The target was an HTH cro/C1-type domain-containing protein from Bacillota.

Target sequence: MKPASSYIRLNLSNFLRLQGDMTEVEMARTLNVSRTQLWRIKRKNSAVGQEFIMKFKNAFPDEPFEDYFFVESVMLNQHHACVKHIS

Starting binder sequence: SMSIFEQFEEFKRKNAGKKLKPEEELEVIEDLVMDNLEEIEASEEVDEQKLKDIRDMIAKAKKLIKEKGKYDAEAQKIIDGLFSVVDDIIKQKQ

Here is the predicted structure of the unmutated complex.
Amino acid sequence: MKPASSYIRLNLSNFLRLQGDMTEVEMARTLNVSRTQLWRIKRKNSAVGQEFIMKFKNAFPDEPFEDYFFVESVMLNQHHACVKHIS
Amino acid sequence: SMSIFEQFEEFKRKNAGKKLKPEEELEVIEDLVMDNLEEIEASEEVDEQKLKDIRDMIAKAKKLIKEKGKYDAEAQKIIDGLFSVVDDIIKQKQ
């Protein structure tokens, strides 16, 4: 059995609810990320890194961390990167 | 620099011994699009409507592949158009 790794993932449903009626431009500006980075984070199976978490906390300081981020354990495959980071 | 067409052809050559599911192949295509657009966006803004059109093309191709269970000529036509749009954006920045 290969070693498992733990990654932080975005709760996409809650994130989309938070964005609400904000356009992609507005949300990207609020988070201080590019629109392409925002597209990448919204992709299924994307994981998030420290930089995105910090940008999220800066943009939405009153939002509880646990509502938007969770830890997932995955087995790493040689062939595919199972996790994408936003930097 | 390489066009996205050439980038995808290079990917296929390097991975000729691997069998990718249609959905996995489309994920590679999406990654190539994102990588190229992120590079451009670092230096100049891409029009919001053009980004939406690109995302819509990918979503359409994903839907067709899911419904048919294969990457066929209809999906290929969408991807060829997508690559042309992305390469046109790249050329305008150069």

Every structure described here, and every rise or fall in binding, was a computational estimate rather than a measurement.

Once E to Y at position 30 and E to Y at position 38 were introduced, the predicted interaction was severely undermined relative to the starting binder, which remained the reference. Both glutamates sat on binder helix 2, where E30 had formed a salt bridge with target R43 and hydrogen-bonded to W39, and E38 had paired with target R40. The variant had no reliable pose, plausibly because neutral tyrosines could not replace those charges.

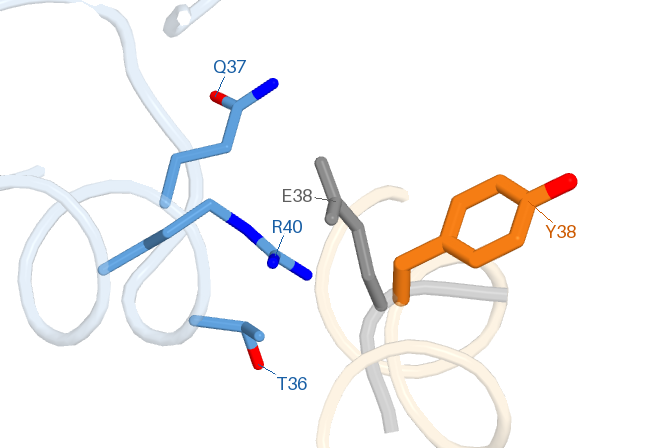
E to Y at position 38, overlaid on the reference pose, with the old side chain in gray, the new one in orange and target T36, Q37 and R40 in blue. Each close-up shows one of several predicted models, with close polar atoms joined by dashes; the text goes by what most predictions agree on, which may be fewer bonds.

The binder with K to E at position 62 was predicted to outbind the reference and took its place. The lysine, on helix 3, had made no lasting contact, whereas the glutamate formed a salt bridge with target R43. Nearby, binder E30 left target W39 and gained K44, while binder D31 switched from R43 to R40 and K44. An acid probably suited this positively charged patch better than another base.

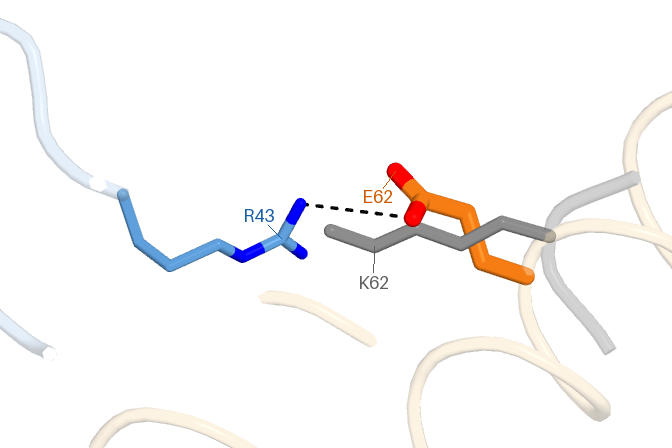
K to E at position 62, with target R43.

As a result of E to D at position 30 and V to D at position 46, much of the predicted affinity was lost. Binder E30 had bridged target R43 and K44, and the backbone of V46, in a loop, had hydrogen-bonded to target R35. No dependable pose emerged. Aspartate kept the charge at position 30 but may have been too short, although the loop mutation could also have been responsible.

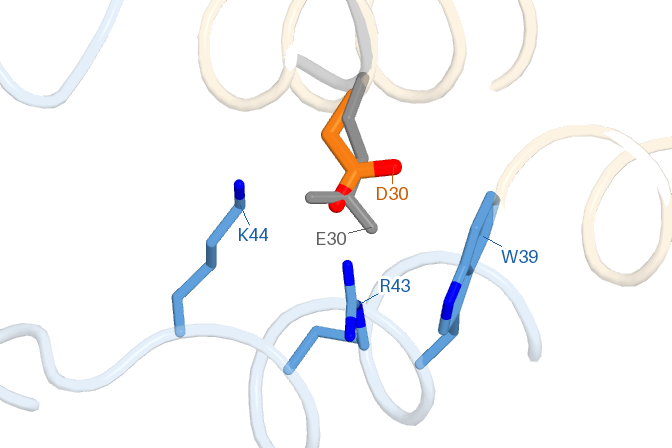
E to D at position 30, overlaid on the reference pose, with target W39, R43 and K44.

Once M to A at position 34, K to E at position 52 and A to I at position 59 were combined, the modelled interaction was greatly weakened. Binder M34, on helix 2, had lain against target T36, W39, R40 and R43, while the other two residues, on helix 3, had no stable contacts. Alanine offered less packing surface and isoleucine added bulk, but without a credible pose the cause stayed unresolved.

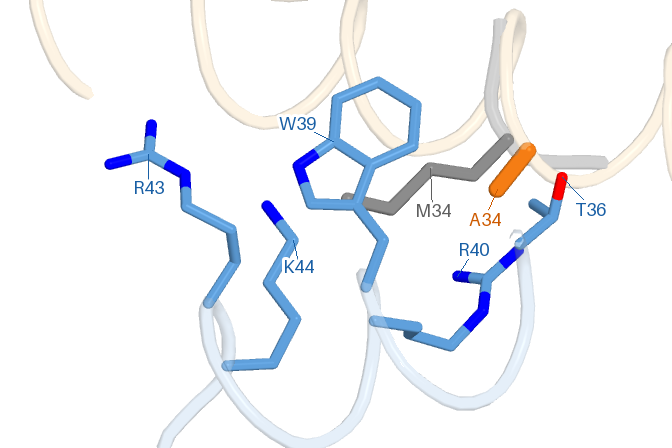
M to A at position 34, overlaid on the reference pose, with target T36, W39, R40, R43 and K44.

The binder with R to F at position 55 was predicted to underperform the reference by a wide margin. The arginine, on helix 3, had rested against target W39, and the variant could not be placed with confidence. Phenylalanine is normally a reasonable partner for tryptophan, so that contact did not explain why the mutation failed in this background.

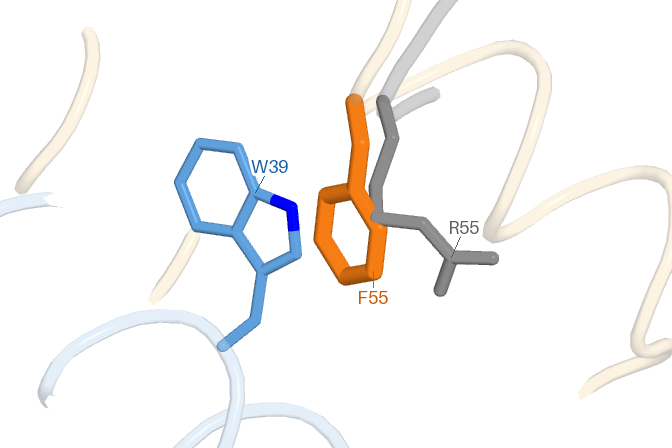
R to F at position 55, with target W39.

As a result of F to K at position 5, M to A at position 34 and R to F at position 55, predicted affinity was gained, and this design became the reference. Binder A34 touched only target R40, while F55 packed against T36 and W39, both previously contacted by the methionine. Position 5, on helix 1, had no persistent contact before or after. Binder E48 gained packing with target V25 and R35, though the V33 contact with W39 and the E41 and V46 links to R35 disappeared.

The mutations at 34 and 55 had each appeared in a much poorer design. Together, the small alanine may have made room for the ring, although a contribution from K5 could not be excluded.

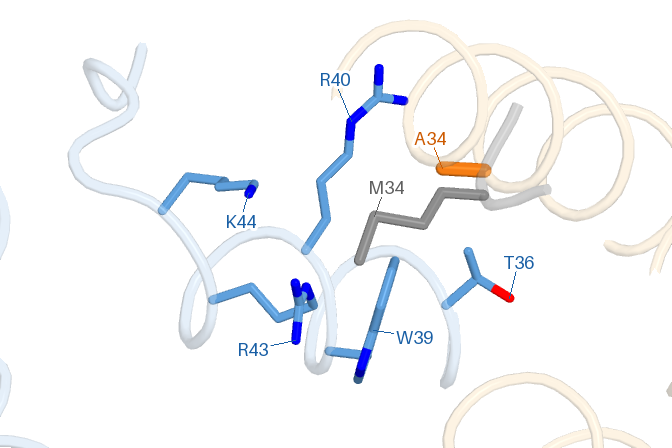
M to A at position 34, with target T36, W39, R40, R43 and K44.

Once N to R at position 36 and K to E at position 52 were made, the predicted interaction was strengthened, and both were carried into a new reference. Binder position 36, on helix 2, held no steady contact as either residue. E52 only grazed target R35, and binder E41 gained a hydrogen bond to the R35 backbone. Removing a positive charge near that arginine may have helped, but neither mutation was tested alone, and E52 had also been part of an earlier failure.

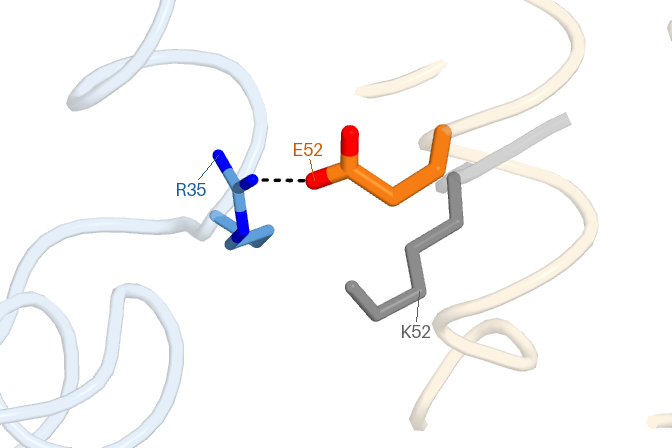
K to E at position 52, with target R35.

The binder with A to M at position 34 and E to Q at position 62 was expected to bind less well than the reference. The methionine recovered packing against target T36 and W39, and binder E30 settled against W39 and R43, but F55 lost T36. Glutamine reduced the salt bridge with target R43 to a hydrogen bond. Competition between M34 and F55, the missing charge, or both could have accounted for the decline.

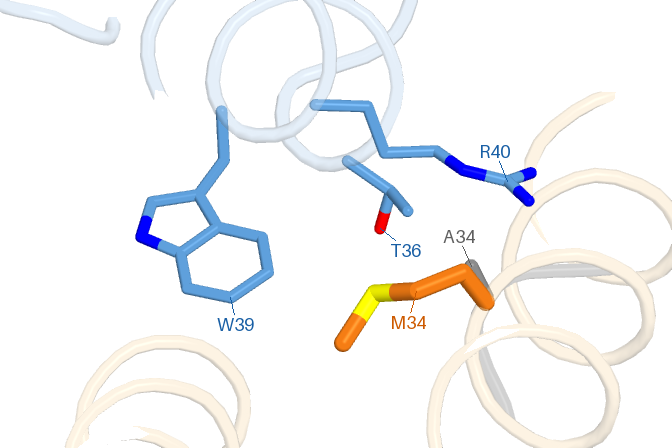
A to M at position 34, with target T36, W39 and R40.

As a result of E to D at position 27, E to S at position 41 and L to E at position 51, computed affinity fell sharply. Binder E41, on helix 2, had hydrogen-bonded to the target's S34 and T36 and to the backbone of R35 and T36, whereas serine scarcely reached S34. D27 gained a salt bridge with target K44, and E51 traded leucine's packing on R35 for a salt bridge, plus a hydrogen bond to T36. These new pairings apparently could not make up for the lost network and packing.

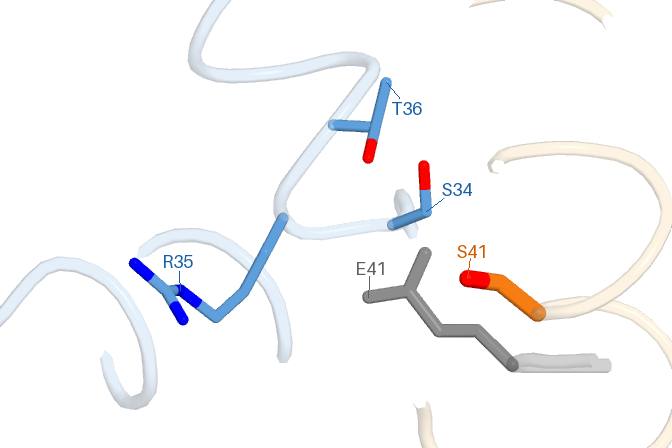
E to S at position 41, with target S34, R35 and T36.

Once E to D at position 30, D to H at position 35 and L to W at position 37 were in place, the modelled interaction was badly undermined, and no trustworthy pose remained. These helix 2 residues had engaged target R43 and K44, R40, and T36, respectively. Shortening one acid, removing another and putting a large ring beside T36 were all plausible causes.

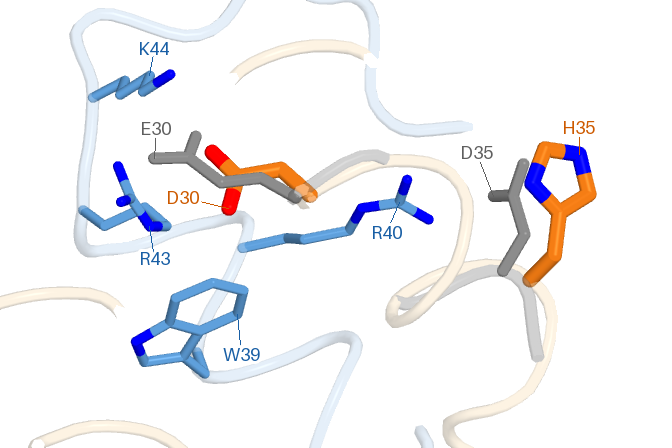
E to D at position 30 and D to H at position 35, overlaid on the reference pose, with target W39, R40, R43 and K44.

The binder with A to K at position 34, E to N at position 41 and E to L at position 52 fell far short of the reference in predicted binding. Its pose was uncertain, so only the old contacts offered clues. Lysine put a positive charge where alanine had touched target R40, asparagine lacked glutamate's reach and charge for the S34 to T36 stretch, and leucine removed an acid near target R35.

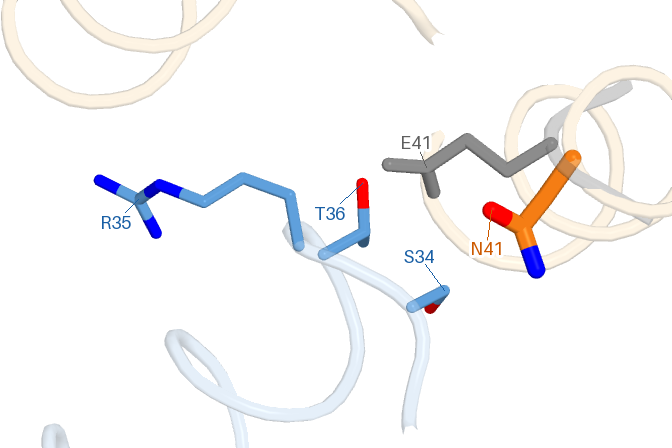
E to N at position 41, overlaid on the reference pose, with target S34, R35 and T36.

As a result of D to N at position 35 and E to D at position 41, predicted affinity dropped steeply. Binder N35 kept only a hydrogen bond to target R40 in place of a salt bridge. D41 still lay against target S34 but made none of glutamate's hydrogen bonds, and binder F55 lost T36. Although both mutations were conservative, the contacts suggested that charge mattered at 35 and length at 41.

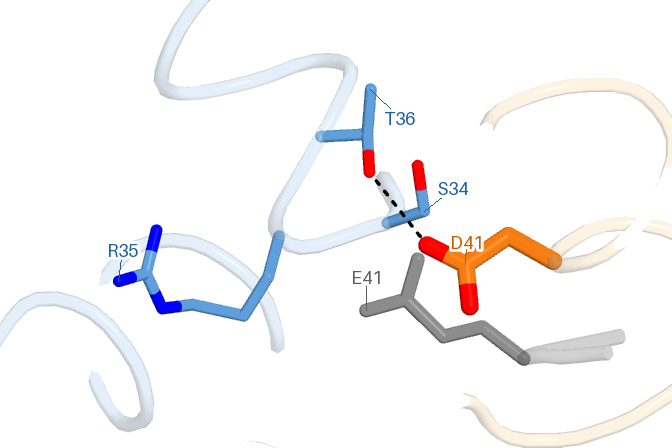
E to D at position 41, with target S34, R35 and T36.

Once E to W at position 30 and I to W at position 58 were made, the computed interaction became much weaker. Binder W30 packed against target W39 but gave up the salt bridges with R43 and K44. W58, on helix 3, kept isoleucine's contact with W39 and added R43, while binder D31 lost target K84. Extra aromatic surface seemed a poor exchange for charge pairing here.

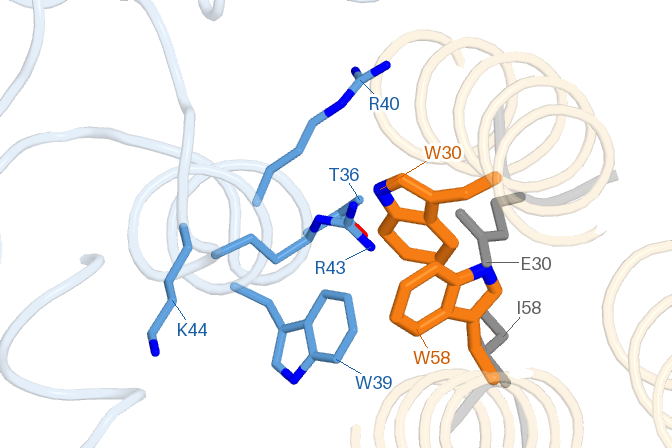
E to W at position 30 and I to W at position 58, with target T36, W39, R40, R43 and K44.

The binder with E to A at position 41, E to D at position 52 and F to Y at position 55 was predicted to trail the reference badly. D52 formed a salt bridge with target R35, and Y55 packed against R35 and W39 while hydrogen-bonding to T36. Binder D31 moved from target K84 to K44. A41, however, lost all of glutamate's contacts, the likeliest cause given the other designs altered at that position.

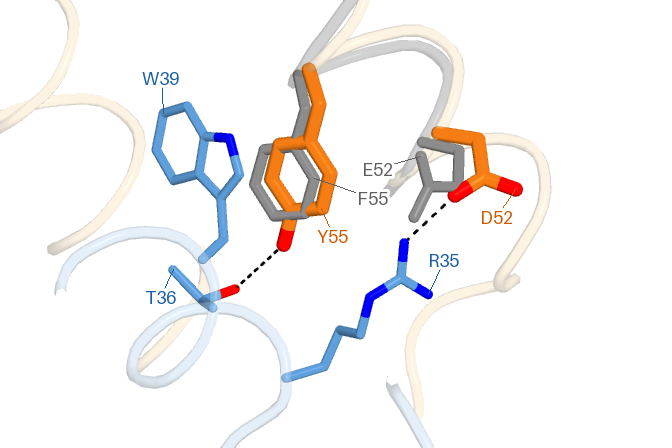
F to Y at position 55 and E to D at position 52, with target R35, T36 and W39.

As a result of E to R at position 27, A to V at position 34 and E to R at position 38, a large share of the expected affinity was lost, and no convincing pose was found. Binder E27 had brushed target K44, C82 and K84, while A34 and E38 had both met target R40. The new arginines probably faced repulsion from these basic residues, and valine, which is less suited to helices than alanine, may have added to the cost.

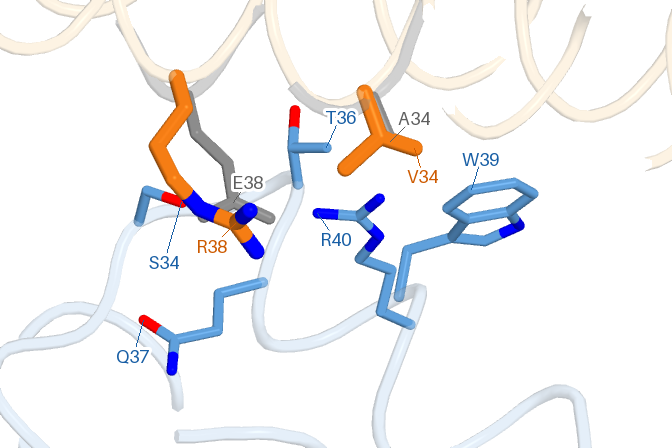
E to R at position 38 and A to V at position 34, overlaid on the reference pose, with target S34, T36, Q37, W39 and R40.

Once E to N at position 38 and E to Y at position 52 were introduced, the predicted interaction was heavily undermined. Binder N38 hydrogen-bonded to target S34, giving up the R40 salt bridge and the packing on T36 and Q37. Y52 merely skimmed target E24. Binder E30 gained packing on W39 and R43, but E41 lost its bond to the T36 backbone and E48 left V25. Removing the acid at 38 may therefore have unsettled neighbouring contacts too.

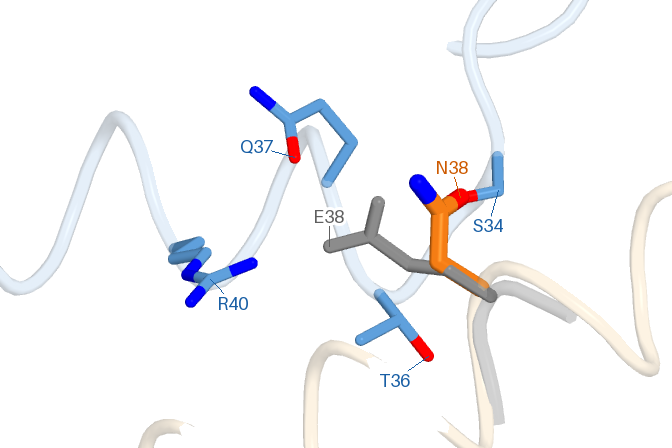
E to N at position 38, with target S34, T36, Q37 and R40.

The binder with L to F at position 37, E to A at position 48 and E to D at position 52 greatly underperformed the reference in the prediction. F37 rested on target T36 as leucine had. Binder E48, on helix 3, had packed against target V25 and R35 and paired with the latter's charge, whereas alanine hardly reached V25. D52 formed its own salt bridge with R35, but binder E41 lost the R35 backbone and D31 lost K84. The substitute bridge apparently did not compensate.

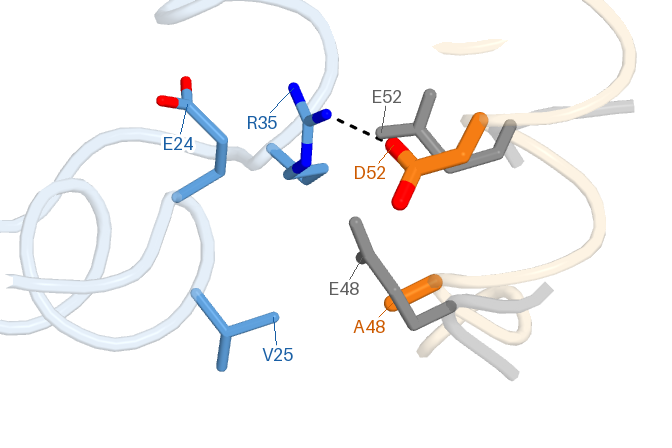
E to A at position 48 and E to D at position 52, with target E24, V25 and R35.

The best design overall carried F to K at position 5, M to A at 34, N to R at 36, K to E at 52, R to F at 55 and K to E at 62. Its modelled interface was confident, and it was predicted to bind far better than the starting binder.

Final binder sequence: SMSIKEQFEEFKRKNAGKKLKPEEELEVIEDLVADRLEEIEASEEVDEQKLEDIFDMIAKAEKLIKEKGKYDAEAQKIIDGLFSVVDDIIKQKQ

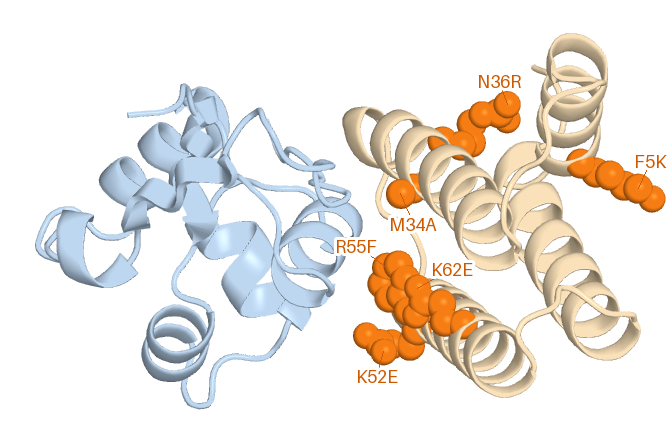
The final complex, with the target in pale blue, the binder in pale orange and the side chains that differ from the start as orange spheres.

The predictions favored an acidic face on binder helices 2 and 3, matched to the target's basic residues. Binder E30 and E62 paired with target R43, D31, D35 and E38 with R40, and E48 with R35, while E45 in the loop reached R29. Only the acid at 62 was shown to help by a single mutation. Position 41 appeared to need a full-length glutamate to hydrogen-bond to the target's S34 to T36 stretch. Every design that replaced E30, E38 or E41 fared far worse, though each also carried other mutations.

Among these charges, the predictions favored compact hydrophobic packing: binder F55 and I58 on target W39, L37 on T36 and L51 on R35. The phenylalanine was favorable only in designs that also had the small alanine at 34 and lysine at 5. The changes to avoid were shortening or neutralizing the key acids, placing positive charges opposite the target's arginines and lysines, and trading salt bridges for bulky rings. New contacts elsewhere did not rescue any design that had lost the hydrogen bonds of binder E41.